User: The target is the helix-turn-helix type 11 domain-containing protein from Psychrobacter, possibly just one domain of it.

Target sequence: MGKSLNLNRSTKSPLDNFYTIFAAVRGSNGITTAGIESLTKLNRRTIERHVKRMVQEGLISCIPRRPSGYIYQIKSEE

Starting antibody Fv, numbered sequentially along each chain: VH: EVQLVESGGGLVQPGGSLRLSCAASGFTISDYFMSWVRQAPGKGLEWVATIIIFVGKSYYLDSVKGRFTISRDSSKNTLYLQMNSLRAEDTAVYYCAPLIDFYFDYWGQGTLVTVSS VL: DIQMTQSPSSLSASVGDRVTITCKASQNIDDELAWYQQKPGKAPKTLIYLTSNLHTGVPSRFSGSGSGTDFTLTISSLQPEDFATYFCLQNDKYRLTFGQGTKVEIK

Every structure and every effect on binding discussed here is a computed prediction, not a measurement.

With H: and L: marking the heavy and light chains, and target residues unprefixed, how does a mutant fare with F to M at position H:33, Y to S at H:106 and D to F at L:31?

Advisor: It scores about level with the start, which remains the working design. In CDR-H1, H:M33 touches F18 as the phenylalanine did. H:S106 in CDR-H3 loses L5, and L:F31 in CDR-L1 gives up salt bridges to R45 and R49. The pose shifts and H:F102 reaches F18, which may offset the losses.

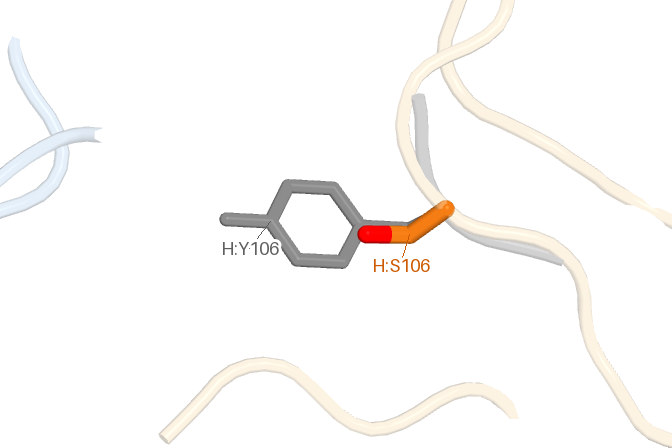
Y to S at H:106, with the old binder laid onto the new pose, the old side chain gray, the new one orange, and no target residue (blue in other close-ups) near enough to draw. These views use one predicted model apiece and draw its polar contacts as dashes; the description keeps to bonds found in a majority of the models.

User: What about T to R at position H:28, N to D at L:91 and Y to Q at L:94?

Advisor: That mutant scores far below the working design and yields no reliable pose. Originally, H:T28 and L:N91 make backbone hydrogen bonds to K3 and R53, while L:Y94 in CDR-L3 lies against F18, R53 and E57. Losing that broad ring could be costly, but the changes cannot be separated here.

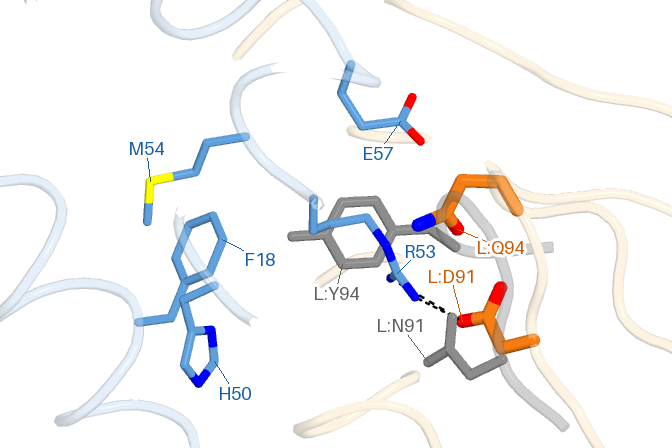
Y to Q at L:94 and N to D at L:91, near F18, R53 and E57.

User: And K to R at position H:57, in CDR-H2?

Advisor: This is predicted to be helpful, and it becomes the working design. Like lysine, arginine hydrogen-bonds to the E57 backbone and rests against L59. Elsewhere, H:Y32 gains contact with S4. Arginine's broader charged tip may suit the acidic neighbor, though the contacts do not really explain the gain.

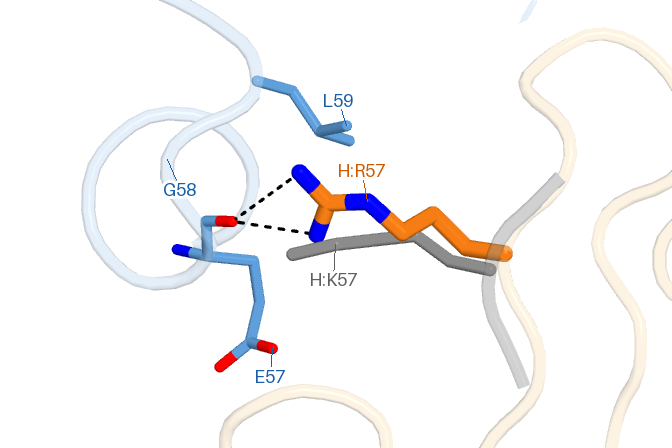
K to R at H:57, beside E57, G58 and L59.

User: What does D to A at position H:31, in CDR-H1, do?

Advisor: The change is computed to be unfavorable and is dropped. Alanine keeps the L15 contact and adds a backbone hydrogen bond with D16. However, H:V2 and H:F27 lose L5, and H:T28 trades its bond with K3 for one with S4. The cost may lie in this rearrangement along the target's N-terminal stretch.

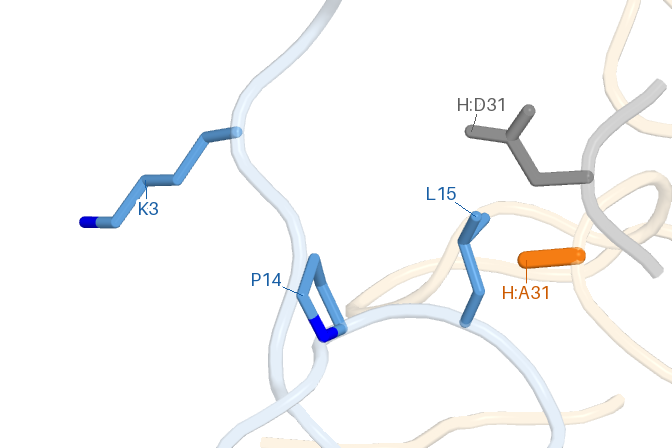
D to A at H:31, with K3, P14 and L15.

User: Suppose we combine F to L at position H:27, L to V at H:99 and E to H at L:32?

Advisor: The result is far inferior by the score, and its placement is uncertain. In the working design, H:F27 touches L5, H:L99 only grazes D16, and L:E32 in CDR-L1 forms salt bridges with R49, K52 and R53. Removing an acid from that basic helix face is a plausible cause, though it is not isolated.

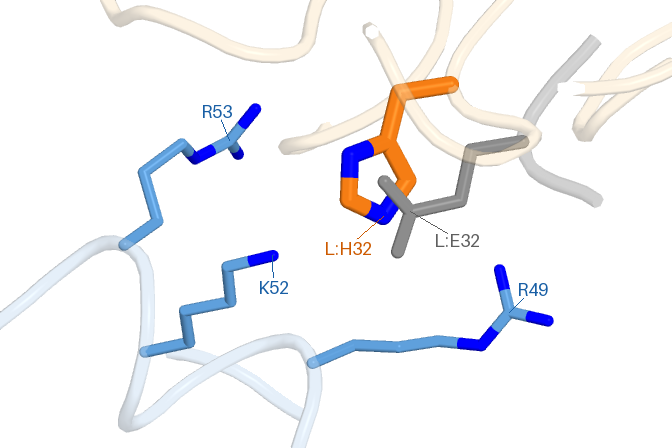
E to H at L:32, facing R49, K52 and R53.

User: How about F to A at position H:33, N to D at L:91 and Y to L at L:94?

Advisor: This mutant is predicted to bind more weakly, so the working design stands. H:A33 no longer reaches F18. L:D91 preserves the backbone bond to R53, while L:L94 touches and hydrogen-bonds to E57 but loses F18 and R53. Both smaller side chains withdraw from F18, suggesting that its ring needs nonpolar cover.

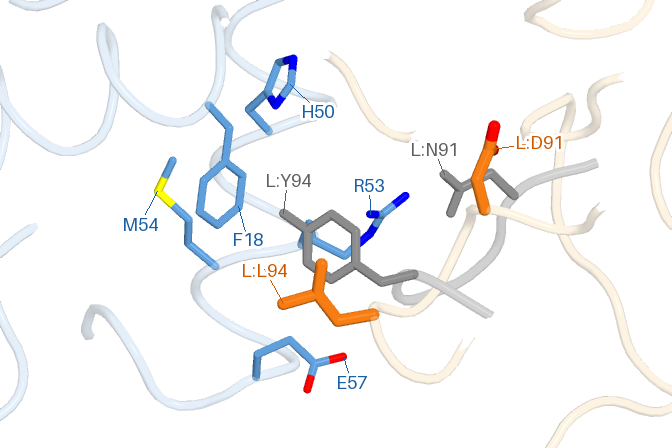
Y to L at L:94 and N to D at L:91, near F18, R53 and E57.

User: What happens with F to L at position H:33, I to F at H:53 and K to G at L:93?

Advisor: It scores above the working design, and all three changes carry forward. H:L33 keeps F18, adds Y19 and makes a backbone hydrogen bond to D16. Position H:53 in CDR-H2, previously without a steady contact, now bonds to Y19 through its backbone, as does H:F54. L:G93 only brushes Q56, where lysine rested, and H:F27 moves from L5 to L7. A closer fit around Y19 may be the benefit, but no single change can take the credit.

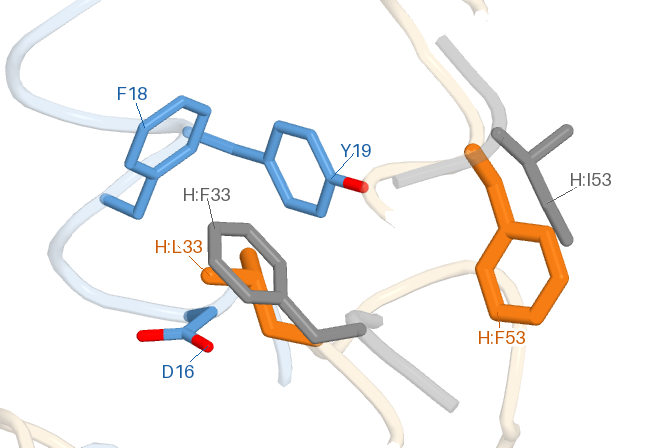
F to L at H:33 and I to F at H:53, with D16, F18 and Y19.

User: And D to K at position H:101, in CDR-H3?

Advisor: It is predicted to be very harmful, leaving no dependable pose. The aspartate sits near the like-charged D16, but it also hydrogen-bonds to N17 and H50, with a backbone bond to R49. Lysine probably cannot replace those side-chain bonds, and it brings positive charge toward R49.

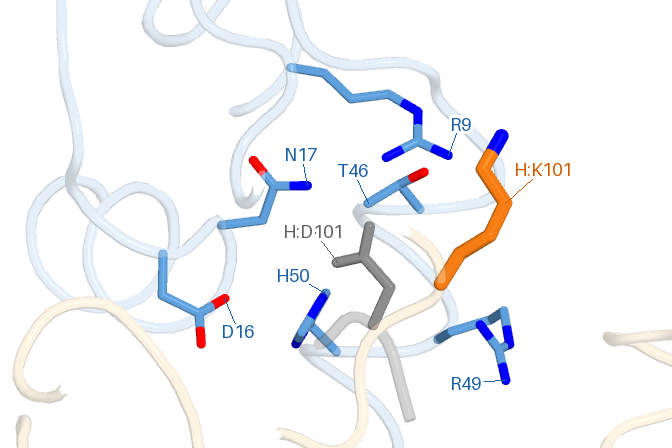
D to K at H:101, laid onto the earlier pose among D16, N17, R49 and H50.

User: What about Y to N at position L:94 alone?

Advisor: The mutant falls far below the working design by the score, with no trustworthy placement. Tyrosine spans F18, R53 and E57, and a short polar amide probably cannot cover that surface. Here the loss belongs to this position alone.

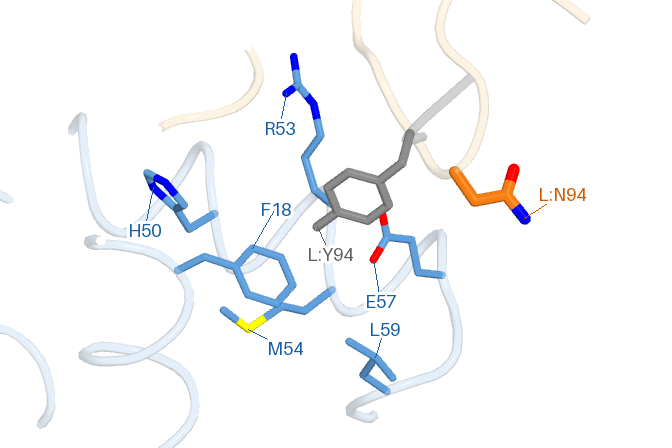
Y to N at L:94, near F18, R53 and E57.

User: How do Y to I at position H:32, V to Y at H:55 and Y to E at L:94 fare together?

Advisor: They are computed to be strongly unfavorable, and the pose is unresolved. H:Y32 normally touches L7 and D16 and hydrogen-bonds to the P14 backbone, which isoleucine's side chain cannot do. H:V55 fits against F22 and L59, where tyrosine might crowd. Losing the L:94 ring could be enough by itself.

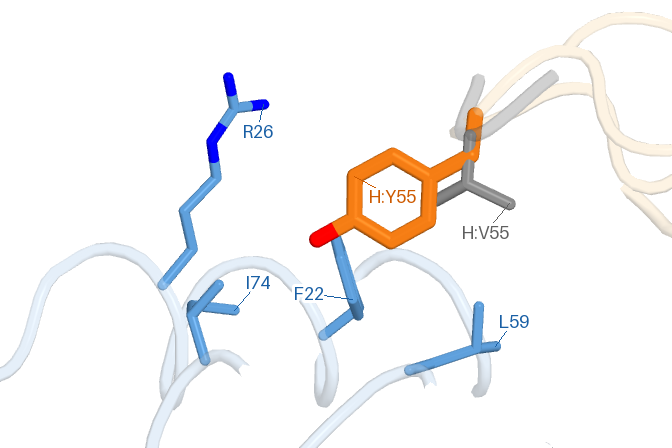
V to Y at H:55, laid onto the earlier pose near F22, R26 and L59.

User: And Y to D at position L:94?

Advisor: Much weaker binding is predicted. Aspartate loses F18 and R53 and only skims E57. The pose shifts, with H:F27 returning from L7 to L5 and H:D31 leaving L15 and D16. Although R53 is nearby, an acid apparently cannot stand in for the ring, and E57 may repel it.

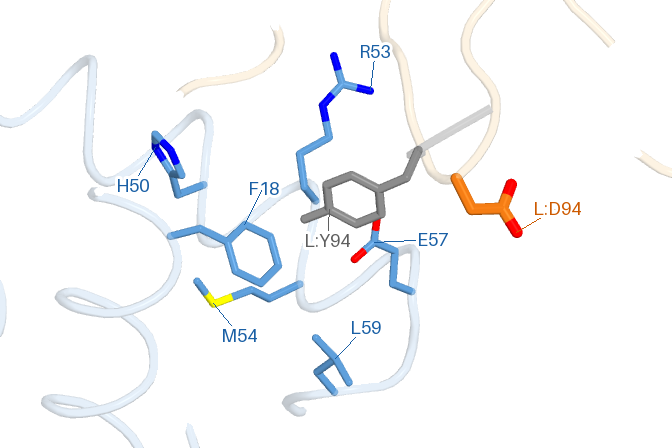
Y to D at L:94, with F18, R53 and E57.

User: What comes of F to Y at position H:27, L to K at H:33 and Y to L at H:59?

Advisor: This mutant is inferior by the score and is set aside. It adopts a different pose, in which H:Y27 loses L7 and H:L59 in CDR-H2 loses E57. H:K33 forms a salt bridge with D16 but abandons F18 and Y19. The new charge pair seems not to repay the combined losses.

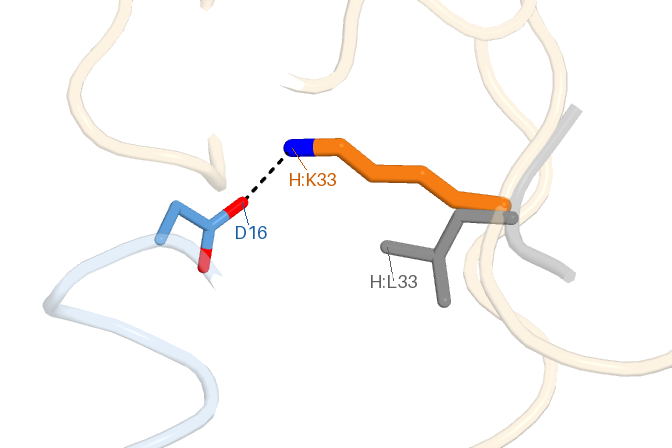
L to K at H:33 beside D16, with the old binder laid onto the new pose.

User: What about F to W at position H:54, L to G at L:50 and G to F at L:93?

Advisor: The combination scores far lower, and no pose is credible. H:F54 lies against Y19, F22 and R26, where tryptophan may be too large. Glycine at L:50 in CDR-L2 removes a side chain touching R49, and phenylalanine adds bulk near R53, Q56 and E57. Any of these could contribute.

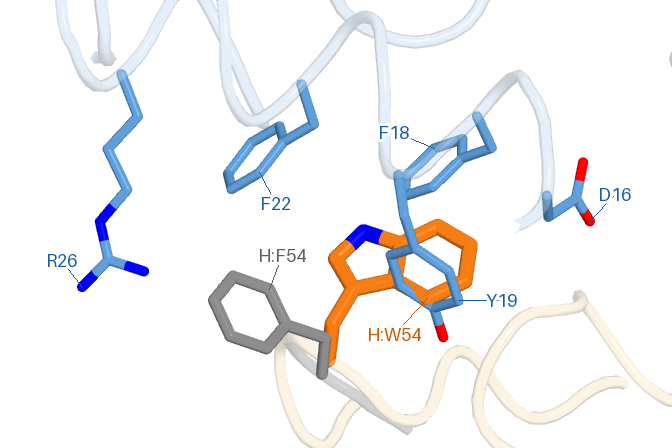
F to W at H:54, laid onto the earlier pose near Y19, F22 and R26.

User: And F to Q at position H:102, Y to E at H:106 and G to D at L:93?

Advisor: Together they are predicted to be severely harmful, with no settled pose. CDR-H3 loses the rings that meet R49, H50 and R53 (H:F102) and L7 (H:Y106). Polar replacements probably suit those contacts poorly, and L:D93 puts an acid near E57, but the individual costs are unknown.

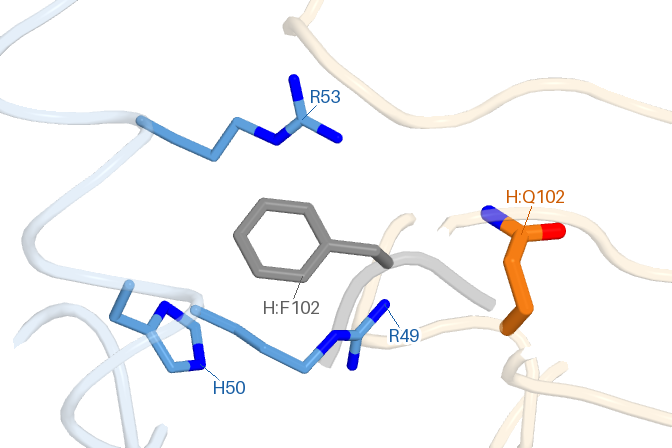
F to Q at H:102, laid onto the earlier pose with R49, H50 and R53.

User: What does F to Y at position H:102 do by itself?

Advisor: It scores below the working design and is not kept. Tyrosine still touches H50 and R53 and gains a hydrogen bond to H50, but it loses R49. Accommodating the hydroxyl may pull the ring from its better position.

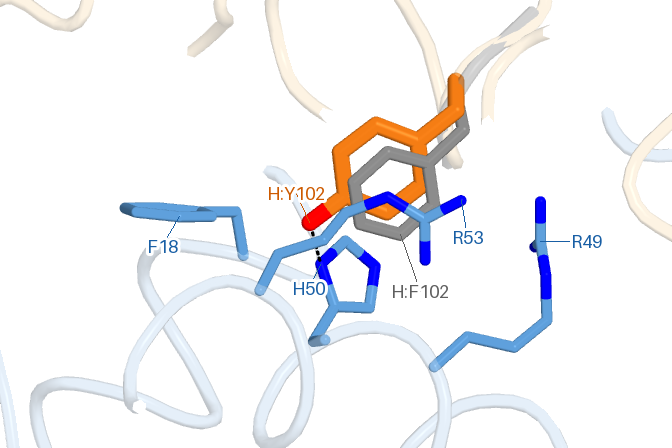
F to Y at H:102, among F18, R49, H50 and R53.

User: How about I to V at position H:52, in CDR-H2?

Advisor: Valine is computed to be unfavorable, so isoleucine stays. The shorter side chain retains F18 but loses Y19, and a salt bridge between L:R95 and E57 also disappears. Isoleucine's extra carbon seems to be needed to reach both rings.

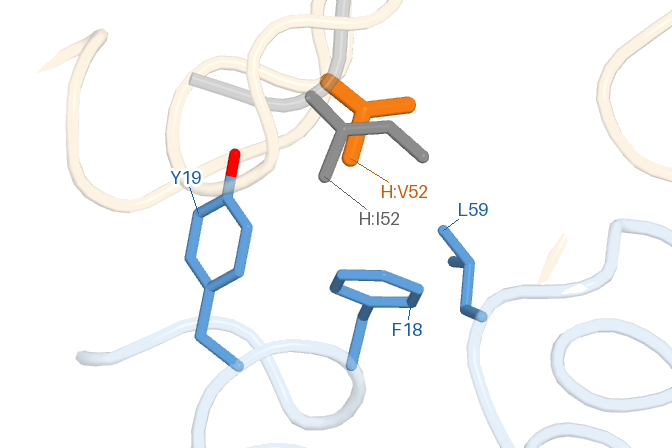
I to V at H:52, with F18, Y19 and L59.

User: And G to N at position L:93, in CDR-L3?

Advisor: This mutant is superior by the score and becomes the working design. Where glycine made only glancing contact, asparagine rests against R53 and E57 and hydrogen-bonds to Q56. A small neutral amide seems well matched to this mixed-charge surface. CDR-H1 also gains hydrogen bonds to S4 and L5, while the bond from H:D101 to R49 and the salt bridge from L:D31 to R45 are lost.

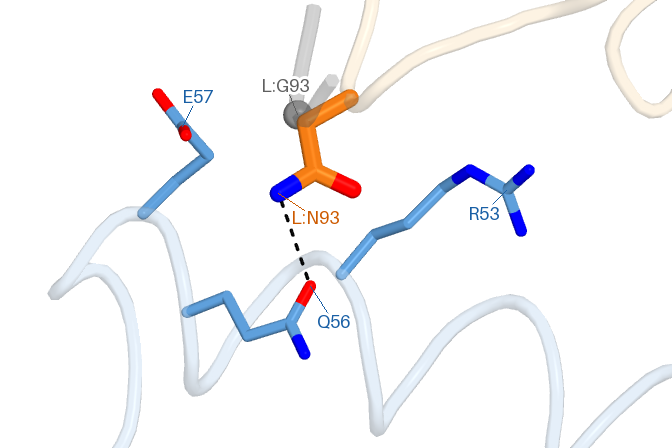
G to N at L:93, beside R53, Q56 and E57.

User: Which design is best overall?

Advisor: The one just described, which is predicted to bind much more tightly than the start, with moderate confidence in its modelled interface. It carries F to L at H:33, I to F at H:53, K to R at H:57 and K to N at L:93.

Final sequence: VH: EVQLVESGGGLVQPGGSLRLSCAASGFTISDYLMSWVRQAPGKGLEWVATIIFFVGRSYYLDSVKGRFTISRDSSKNTLYLQMNSLRAEDTAVYYCAPLIDFYFDYWGQGTLVTVSS VL: DIQMTQSPSSLSASVGDRVTITCKASQNIDDELAWYQQKPGKAPKTLIYLTSNLHTGVPSRFSGSGSGTDFTLTISSLQPEDFATYFCLQNDNYRLTFGQGTKVEIK

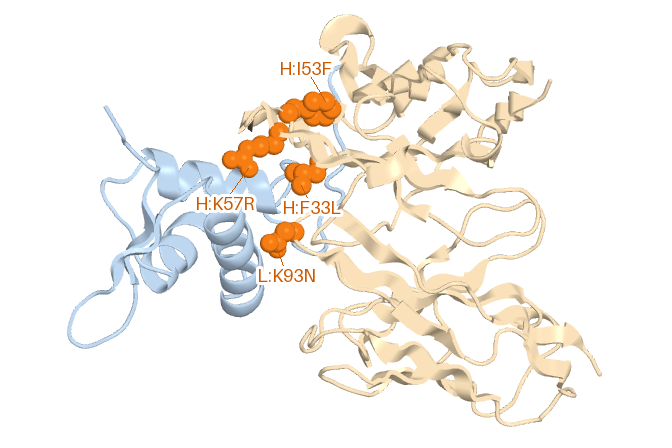
The whole final complex, with the target pale blue, the binder pale orange and side chains that differ from the start as orange spheres.

User: What does this target want from a binder?

Advisor: The predictions favor nonpolar cover over F18, Y19 and F22, supplied by H:L33, H:I52, H:F54 and H:V55. On the helix running from R49 to E57, they favor tyrosine at L:94, phenylalanine at H:102, a neutral amide at L:93 and arginine at H:57. Aspartate at H:101 serves N17 and H50, and H:31 also prefers aspartate to alanine. Less directly, they support keeping L:E32 opposite R49 and R53, and aromatic side chains at H:27, H:32 and H:106 around L7.

They argue most strongly against small polar or acidic residues at L:94 and lysine at H:101, and also against shortening H:52 or adding a hydroxyl at H:102. A new hydrogen bond or salt bridge is generally not favored when it comes at the expense of existing nonpolar contact.